The target is the small ribosomal subunit protein bS16 from Buchnera aphidicola subsp. Baizongia pistaciae. Its site combines a lysine-rich helical stretch with hydrophobic residues on nearby strands and loops, and the binder is a 123-residue nanobody. Nothing here rests on measurement: every structure and every effect is predicted.

Target sequence: MVKIRLVRLGAKKRPFYKIVIADSRYPRNGKFIEKIGFFKPLLSIKHPPQICINTLRITHWIKNGAIMSKRVKKLVKIHSYINKKIK

Starting nanobody: QVQLVESGGGMVQPGGSLRLSCAASGFIIEYYSIHWVRRAPGKGPEWVSTIIFLGDTIYYADSVKGRFTISRDNAKNTLYLQMNSLKPEDTALYYCAKTGVALSGSGGGYLYWGQGTQVTVSS

Numbering is sequential along each chain, with no antibody scheme. Target residues are always marked as such; all others belong to the binder. The starting nanobody is the current lead until a variant outperforms it.

## Variant 1

Problem: F53 in CDR2 sits against target F39, P49, I51, L75 and I78, and Y59 against target L43. In CDR3, L103 meets target H79, I82, N83 and I86, while G105 grazes target Q50. True or false: F53G, Y59L, L103F and G105N together change predicted binding very little.

Solution: False; predicted binding deteriorates sharply. No reliable complex emerges. Removing the F53 ring plausibly empties a hydrophobic patch, though its effect is not isolated.

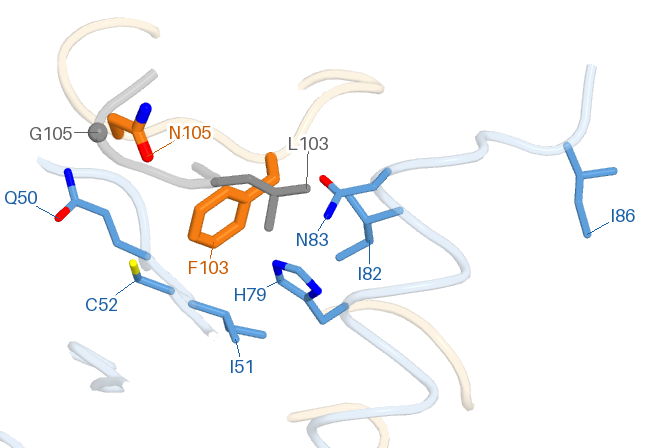
L103F and G105N near target Q50, H79 and I82, with old side chains gray, new ones orange and target residues blue. In every panel, a dashed line is a polar contact in that particular model; the text goes by what most predictions agree on, which may be fewer bonds.

## Variant 2

Problem: H35 touches target I45, Y59 target L43, and L103 the target helix; G100 brushes target P48 and P49. Categorise the predicted effect of H35F, Y59L, G100I and L103I: affinity-enhancing, affinity-reducing or affinity-neutral.

Solution: Affinity-reducing, by prediction. The binder's placement becomes uncertain, so contacts cannot single out a cause.

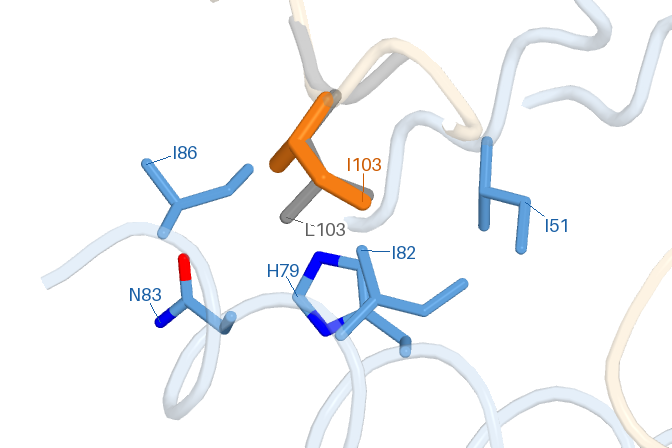
L103I beside target H79, I82, N83 and I86.

## Variant 3

Problem: V101 in CDR3 nestles among target P49, I51 and I82. True or false: V101I would boost predicted affinity.

Solution: False; predicted affinity stays about level, and the current lead stands. Isoleucine keeps target I51 and I82 but loses target P49, suggesting that the extra carbon fits without adding useful packing.

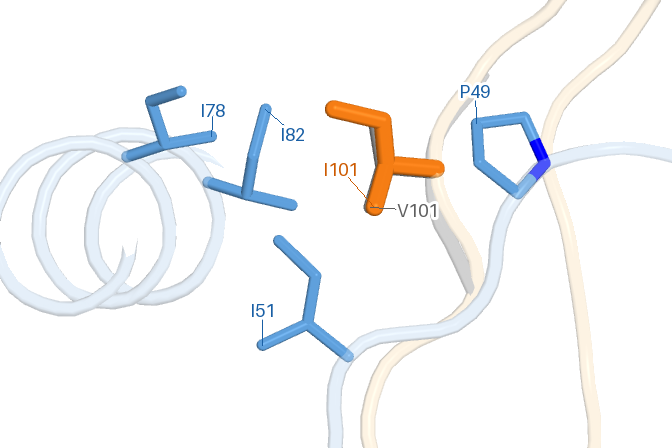
V101I among target P49, I51 and I82.

## Variant 4

Problem: E30 in CDR1 forms a salt bridge with target K74. I52 touches target P41, T99 target I45, and V101 target P49, I51 and I82. True or false: E30D, I52Y, T99Q and V101I leave modelled binding nearly unchanged.

Solution: False; modelled binding improves greatly, and this variant becomes the current lead. D30 keeps the salt bridge, Y52 meets target L42, Q99 reaches target L42, P48 and P49, and I101 retains valine's partners. Elsewhere, L54 gains target R71, while F53, Y59 and L103 lose target I51, L43 and I86, respectively. Covering target L42 with larger side chains may explain the gain, but no single substitution can claim it.

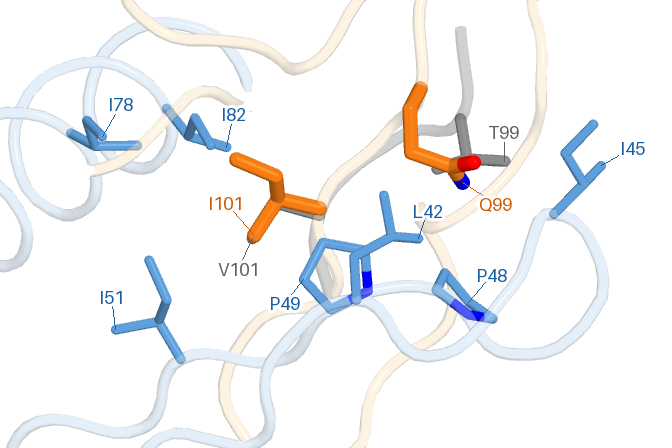
V101I and T99Q with target L42, P48, P49, I51 and I82.

## Variant 5

Problem: L54 lies against target F39, R71, K74 and L75, and L111 against target I45. F27 skims target Y81 and K85, and S104 target Q50, I51 and C52. Are F27E, L54Y, S104H and L111R together predicted to be affinity-enhancing, affinity-reducing or affinity-neutral?

Solution: Strongly affinity-reducing in the prediction, with no dependable binding geometry. Tyrosine may crowd position 54, and the new charges may be poor replacements for hydrophobic side chains.

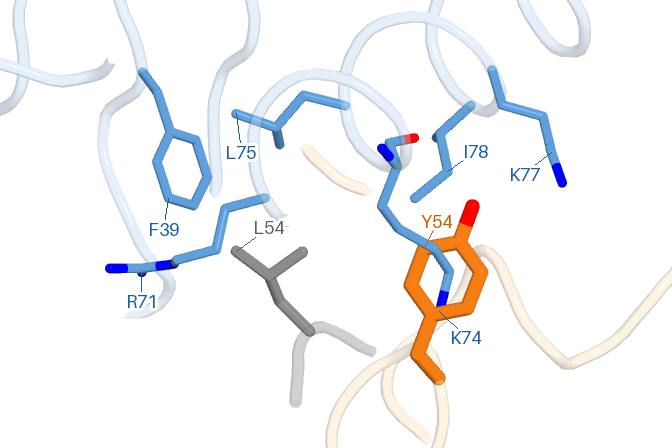
L54Y overlaid on the earlier design's pose, near target F39, R71, K74 and L75.

## Variant 6

Problem: D30 pairs with target K74, and Y52 touches target L42. A102 makes backbone hydrogen bonds with target P49 and I51 and rests on target Q50; S104 grazes the same strand. True or false: D30E, Y52L, A102S and S104G would raise computed affinity.

Solution: False; computed affinity falls steeply. L52 and S102 preserve their contacts and G104 brushes target I51, but E30 has no stable partner. F53 loses a backbone hydrogen bond to target K74, L54 loses target R71, and Q99 trades target P49 for a hydrogen bond to target I45. A looser hold around target K74 may be responsible.

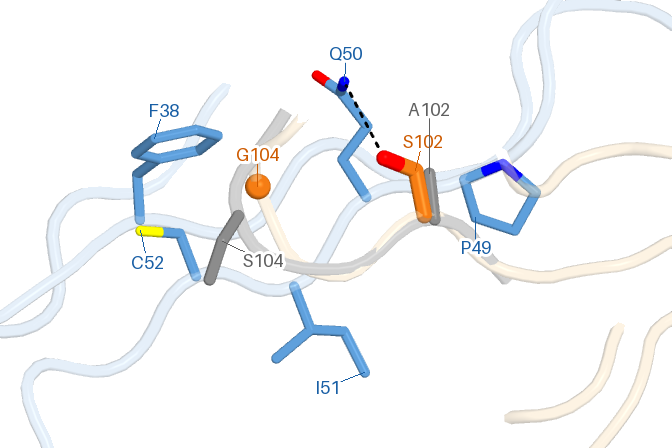
A102S and S104G along target P49, Q50, I51 and C52.

## Variant 7

Problem: D30 pairs with target K74, and Y31 lies on target K77, I78 and Y81. I101 contacts target P49, I51 and I82, while A102 bonds to the target strand. True or false: D30Q, Y31D, I101L and A102Q make little difference to predicted binding.

Solution: False; predicted binding is far weaker, and the binder cannot be placed reliably. Losing both a salt bridge and aromatic packing on the helix is a plausible cause.

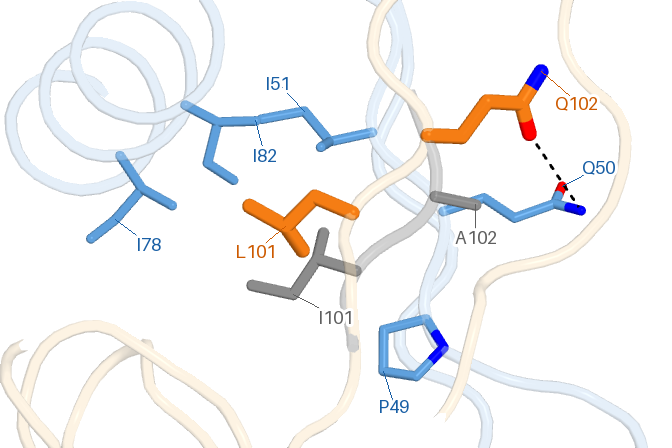
I101L and A102Q near target P49, Q50, I51 and I82.

## Variant 8

Problem: A102 holds target P49 and I51 through its backbone and touches target Q50. Categorise A102S alone by predicted affinity: enhancing, reducing or neutral.

Solution: Affinity-neutral, as modelled, so alanine stays. Serine keeps the same contacts, probably because these hydrogen bonds need only the main chain.

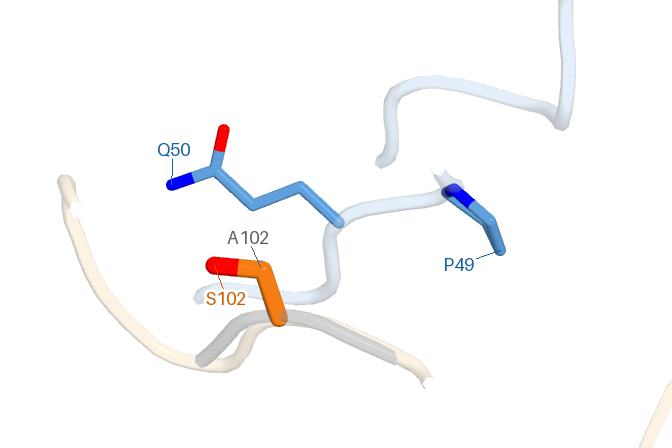
A102S beside target P49 and Q50.

## Variant 9

Problem: Y32 touches target Y81 and I82, and Y52 target L42. F53 covers target F39, P49 and I78, and L103 target I51, H79, I82 and N83. True or false: Y32T, Y52R, F53L and L103V would boost expected affinity.

Solution: False; expected affinity drops sharply. R52 contacts target P41 and L42, hydrogen-bonding to the latter's backbone. However, T32 has no lasting contact, L53 keeps only target F39, and V103 only target H79 and I82. The smaller side chains probably leave too much hydrophobic surface uncovered.

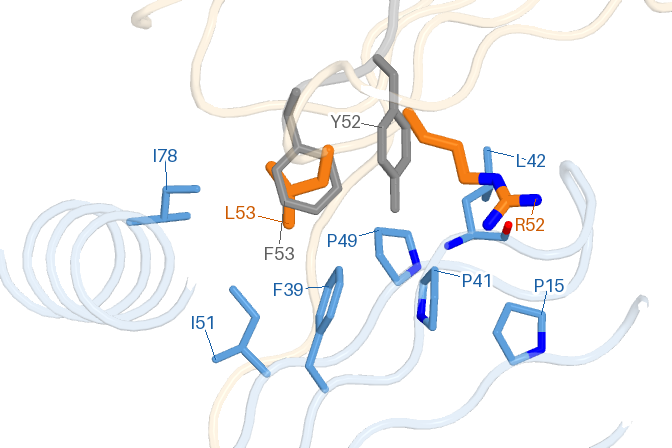
F53L and Y52R with target F39, P41, L42, P49 and I78.

## Variant 10

Problem: F53 covers target F39, P49 and I78. S33 lightly brushes target L42, G100 target P48 and P49, and G109 target P48. Are S33T, F53H, G100L and G109F together computed to be affinity-enhancing, affinity-reducing or affinity-neutral?

Solution: Strongly affinity-reducing, as computed, with no trustworthy complex. Histidine may be too polar for the patch, and bulky replacements for glycine may distort CDR3.

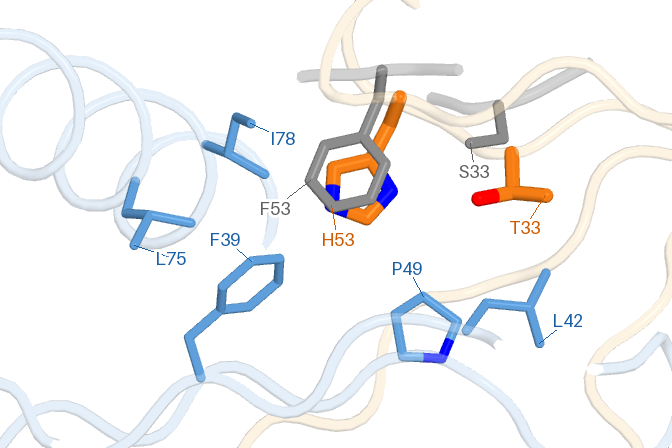
F53H and S33T near target F39, L42, P49 and I78.

## Variant 11

Problem: S33 in CDR1 only just reaches target L42. True or false: compared with the current lead, S33D changes predicted binding very little.

Solution: False; predicted binding improves, and S33D joins the current lead. D33 settles against target L42, and F53 regains target L75. Snugger packing may help, but no salt bridge appears, and the contacts do not explain why aspartate suits this position.

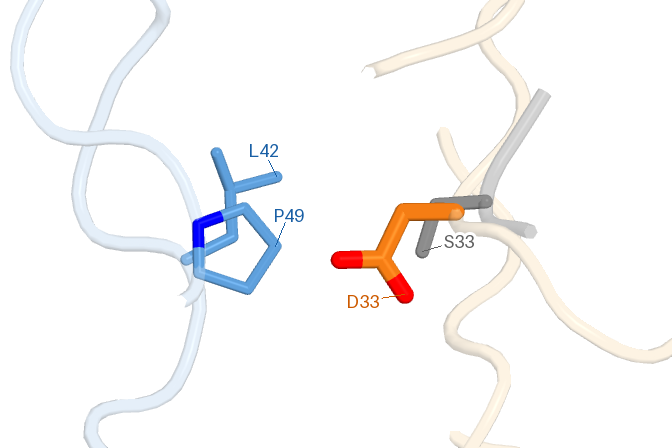
S33D beside target L42 and P49.

## Variant 12

Problem: D30 holds target K74 by a salt bridge and a backbone hydrogen bond, while I34 has no stable target partner. F53 covers target F39, P49, L75 and I78, and A102 lines the target strand. True or false: D30E, I34M, F53I and A102G would increase modelled affinity.

Solution: False; modelled affinity goes down. E30 keeps the salt bridge without the hydrogen bond, and M34 remains unengaged. I53 loses target P49 and L75, and G102 keeps its backbone bonds but loses target Q50. Thinner packing probably outweighs gains such as W47 reaching target I45.

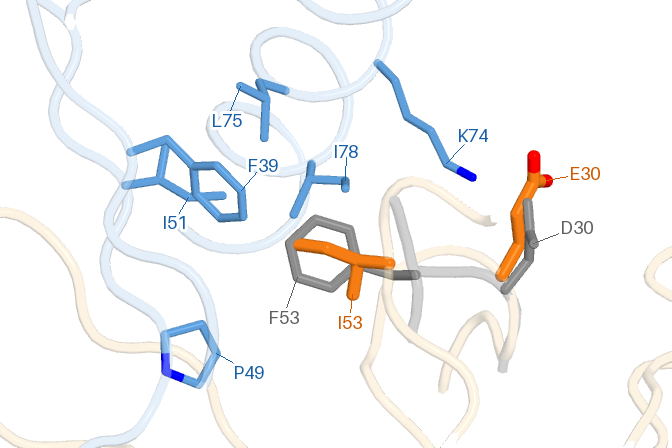
F53I and D30E with target F39, P49, K74, L75 and I78.

## Variant 13

Problem: A102 rests on target Q50, between its backbone bonds to target P49 and I51. True or false: A102T hardly alters predicted binding.

Solution: True; predicted binding is about the same, and the current lead stands. Threonine preserves these contacts, suggesting room for a small branched side chain but no reward for it.

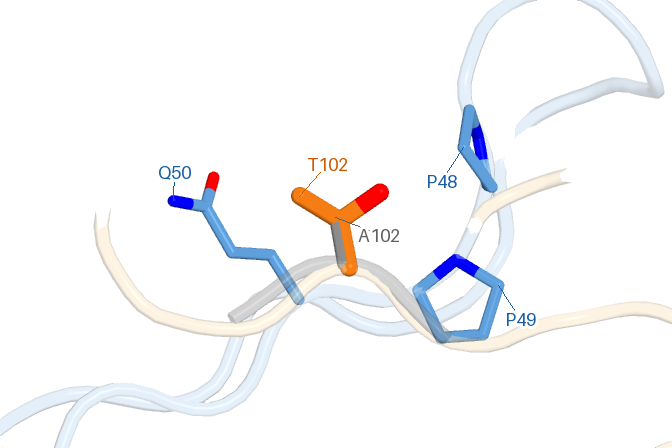
A102T beside target P48, P49 and Q50.

## Variant 14

Problem: F53 covers target F39, P49, L75 and I78, and Q99 target L42 and P49. A102 lines the target strand, and G109 grazes target P48. Categorise F53L, Q99E, A102S and G109S by expected affinity: enhancing, reducing or neutral.

Solution: Expected to be strongly affinity-reducing, with no well-defined complex. A102S alone is neutral in an earlier lead, so suspicion falls on the lost ring, the new charge beside nonpolar residues, or the replaced glycine.

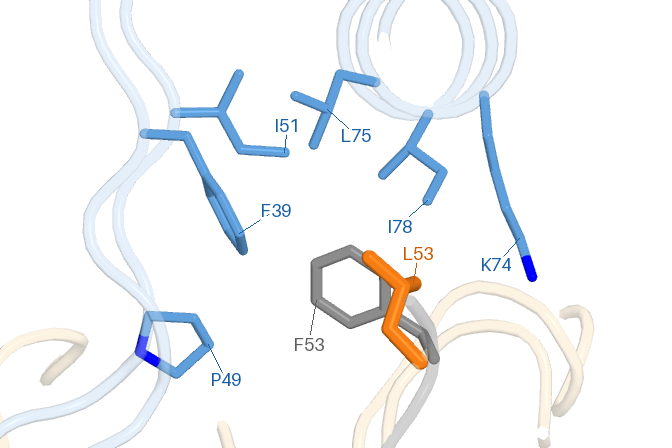
F53L overlaid on the earlier design's pose, near target F39, P49, L75 and I78.

## Variant 15

Problem: L54 in CDR2 lies against target F39, R71 and K74. True or false: L54D would boost predicted affinity.

Solution: False; predicted affinity plunges, and no reliable placement remains. Despite the positive charges nearby, this position appears to need nonpolar contact with the ring of target F39 and the hydrocarbon stems of target R71 and K74.

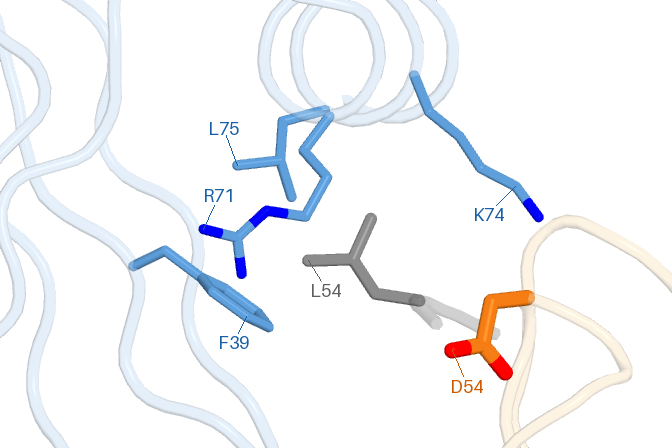
L54D overlaid on the earlier design's pose, near target F39, R71 and K74.

## Variant 16

Problem: G26 makes a backbone hydrogen bond to target K85. Y32 touches target Y81 and I82, D33 target L42, and I101 target P49, I51 and I82. True or false: G26Q, Y32L, D33Y and I101D change computed binding very little.

Solution: False; computed binding deteriorates greatly, leaving the geometry uncertain. Burying a charge at position 101 is a likely cost, though the CDR1 substitutions may contribute.

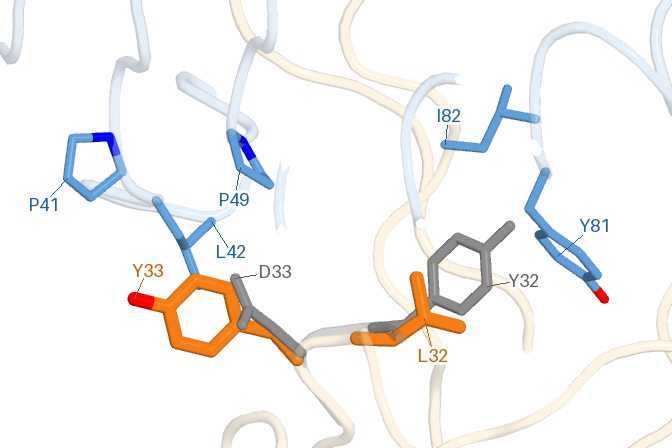
D33Y and Y32L overlaid on the earlier design's pose, near target L42, Y81 and I82.

## The final design

The best design is variant 11, which carries E30D, S33D, I52Y, T99Q and V101I. It is predicted to bind far better than the starting nanobody, through a confidently modelled interface.

Final sequence: QVQLVESGGGMVQPGGSLRLSCAASGFIIDYYDIHWVRRAPGKGPEWVSTIYFLGDTIYYADSVKGRFTISRDNAKNTLYLQMNSLKPEDTALYYCAKQGIALSGSGGGYLYWGQGTQVTVSS

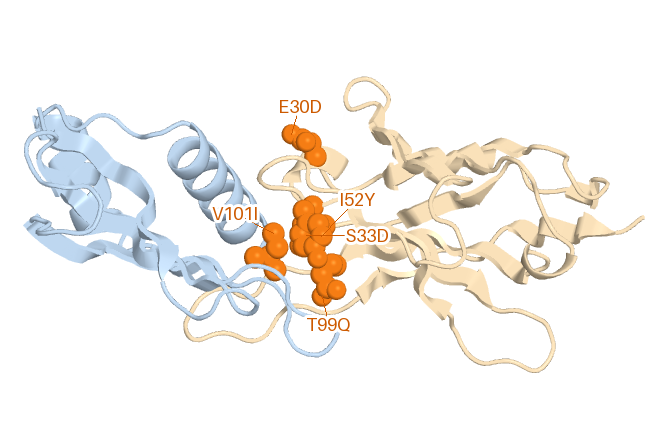
The whole final complex, with the target pale blue, the binder pale orange and side chains that differ from the start as orange spheres.

## What this target wants

The predictions favor a hydrophobic centre: an aromatic F53 over target F39, P49, L75 and I78, a nonpolar L54 beside it, and aliphatic I101 and L103 against target I51 and I82. Along the helix, they favor Y31 and Y32 around target Y81, with D30 paired to target K74. The best design also surrounds target L42 with D33, Y52 and Q99, although only D33 shows its benefit as a lone substitution. Position 102 bonds through its backbone and accepts alanine, serine or threonine.

The clearest thing to avoid is aspartate at position 54, however inviting the nearby charges look. More tentatively, because the evidence comes from combined substitutions, the predictions disfavor replacing F53, removing the CDR1 tyrosine rings, putting a charge at position 101, and exchanging CDR3 glycines for bulky residues.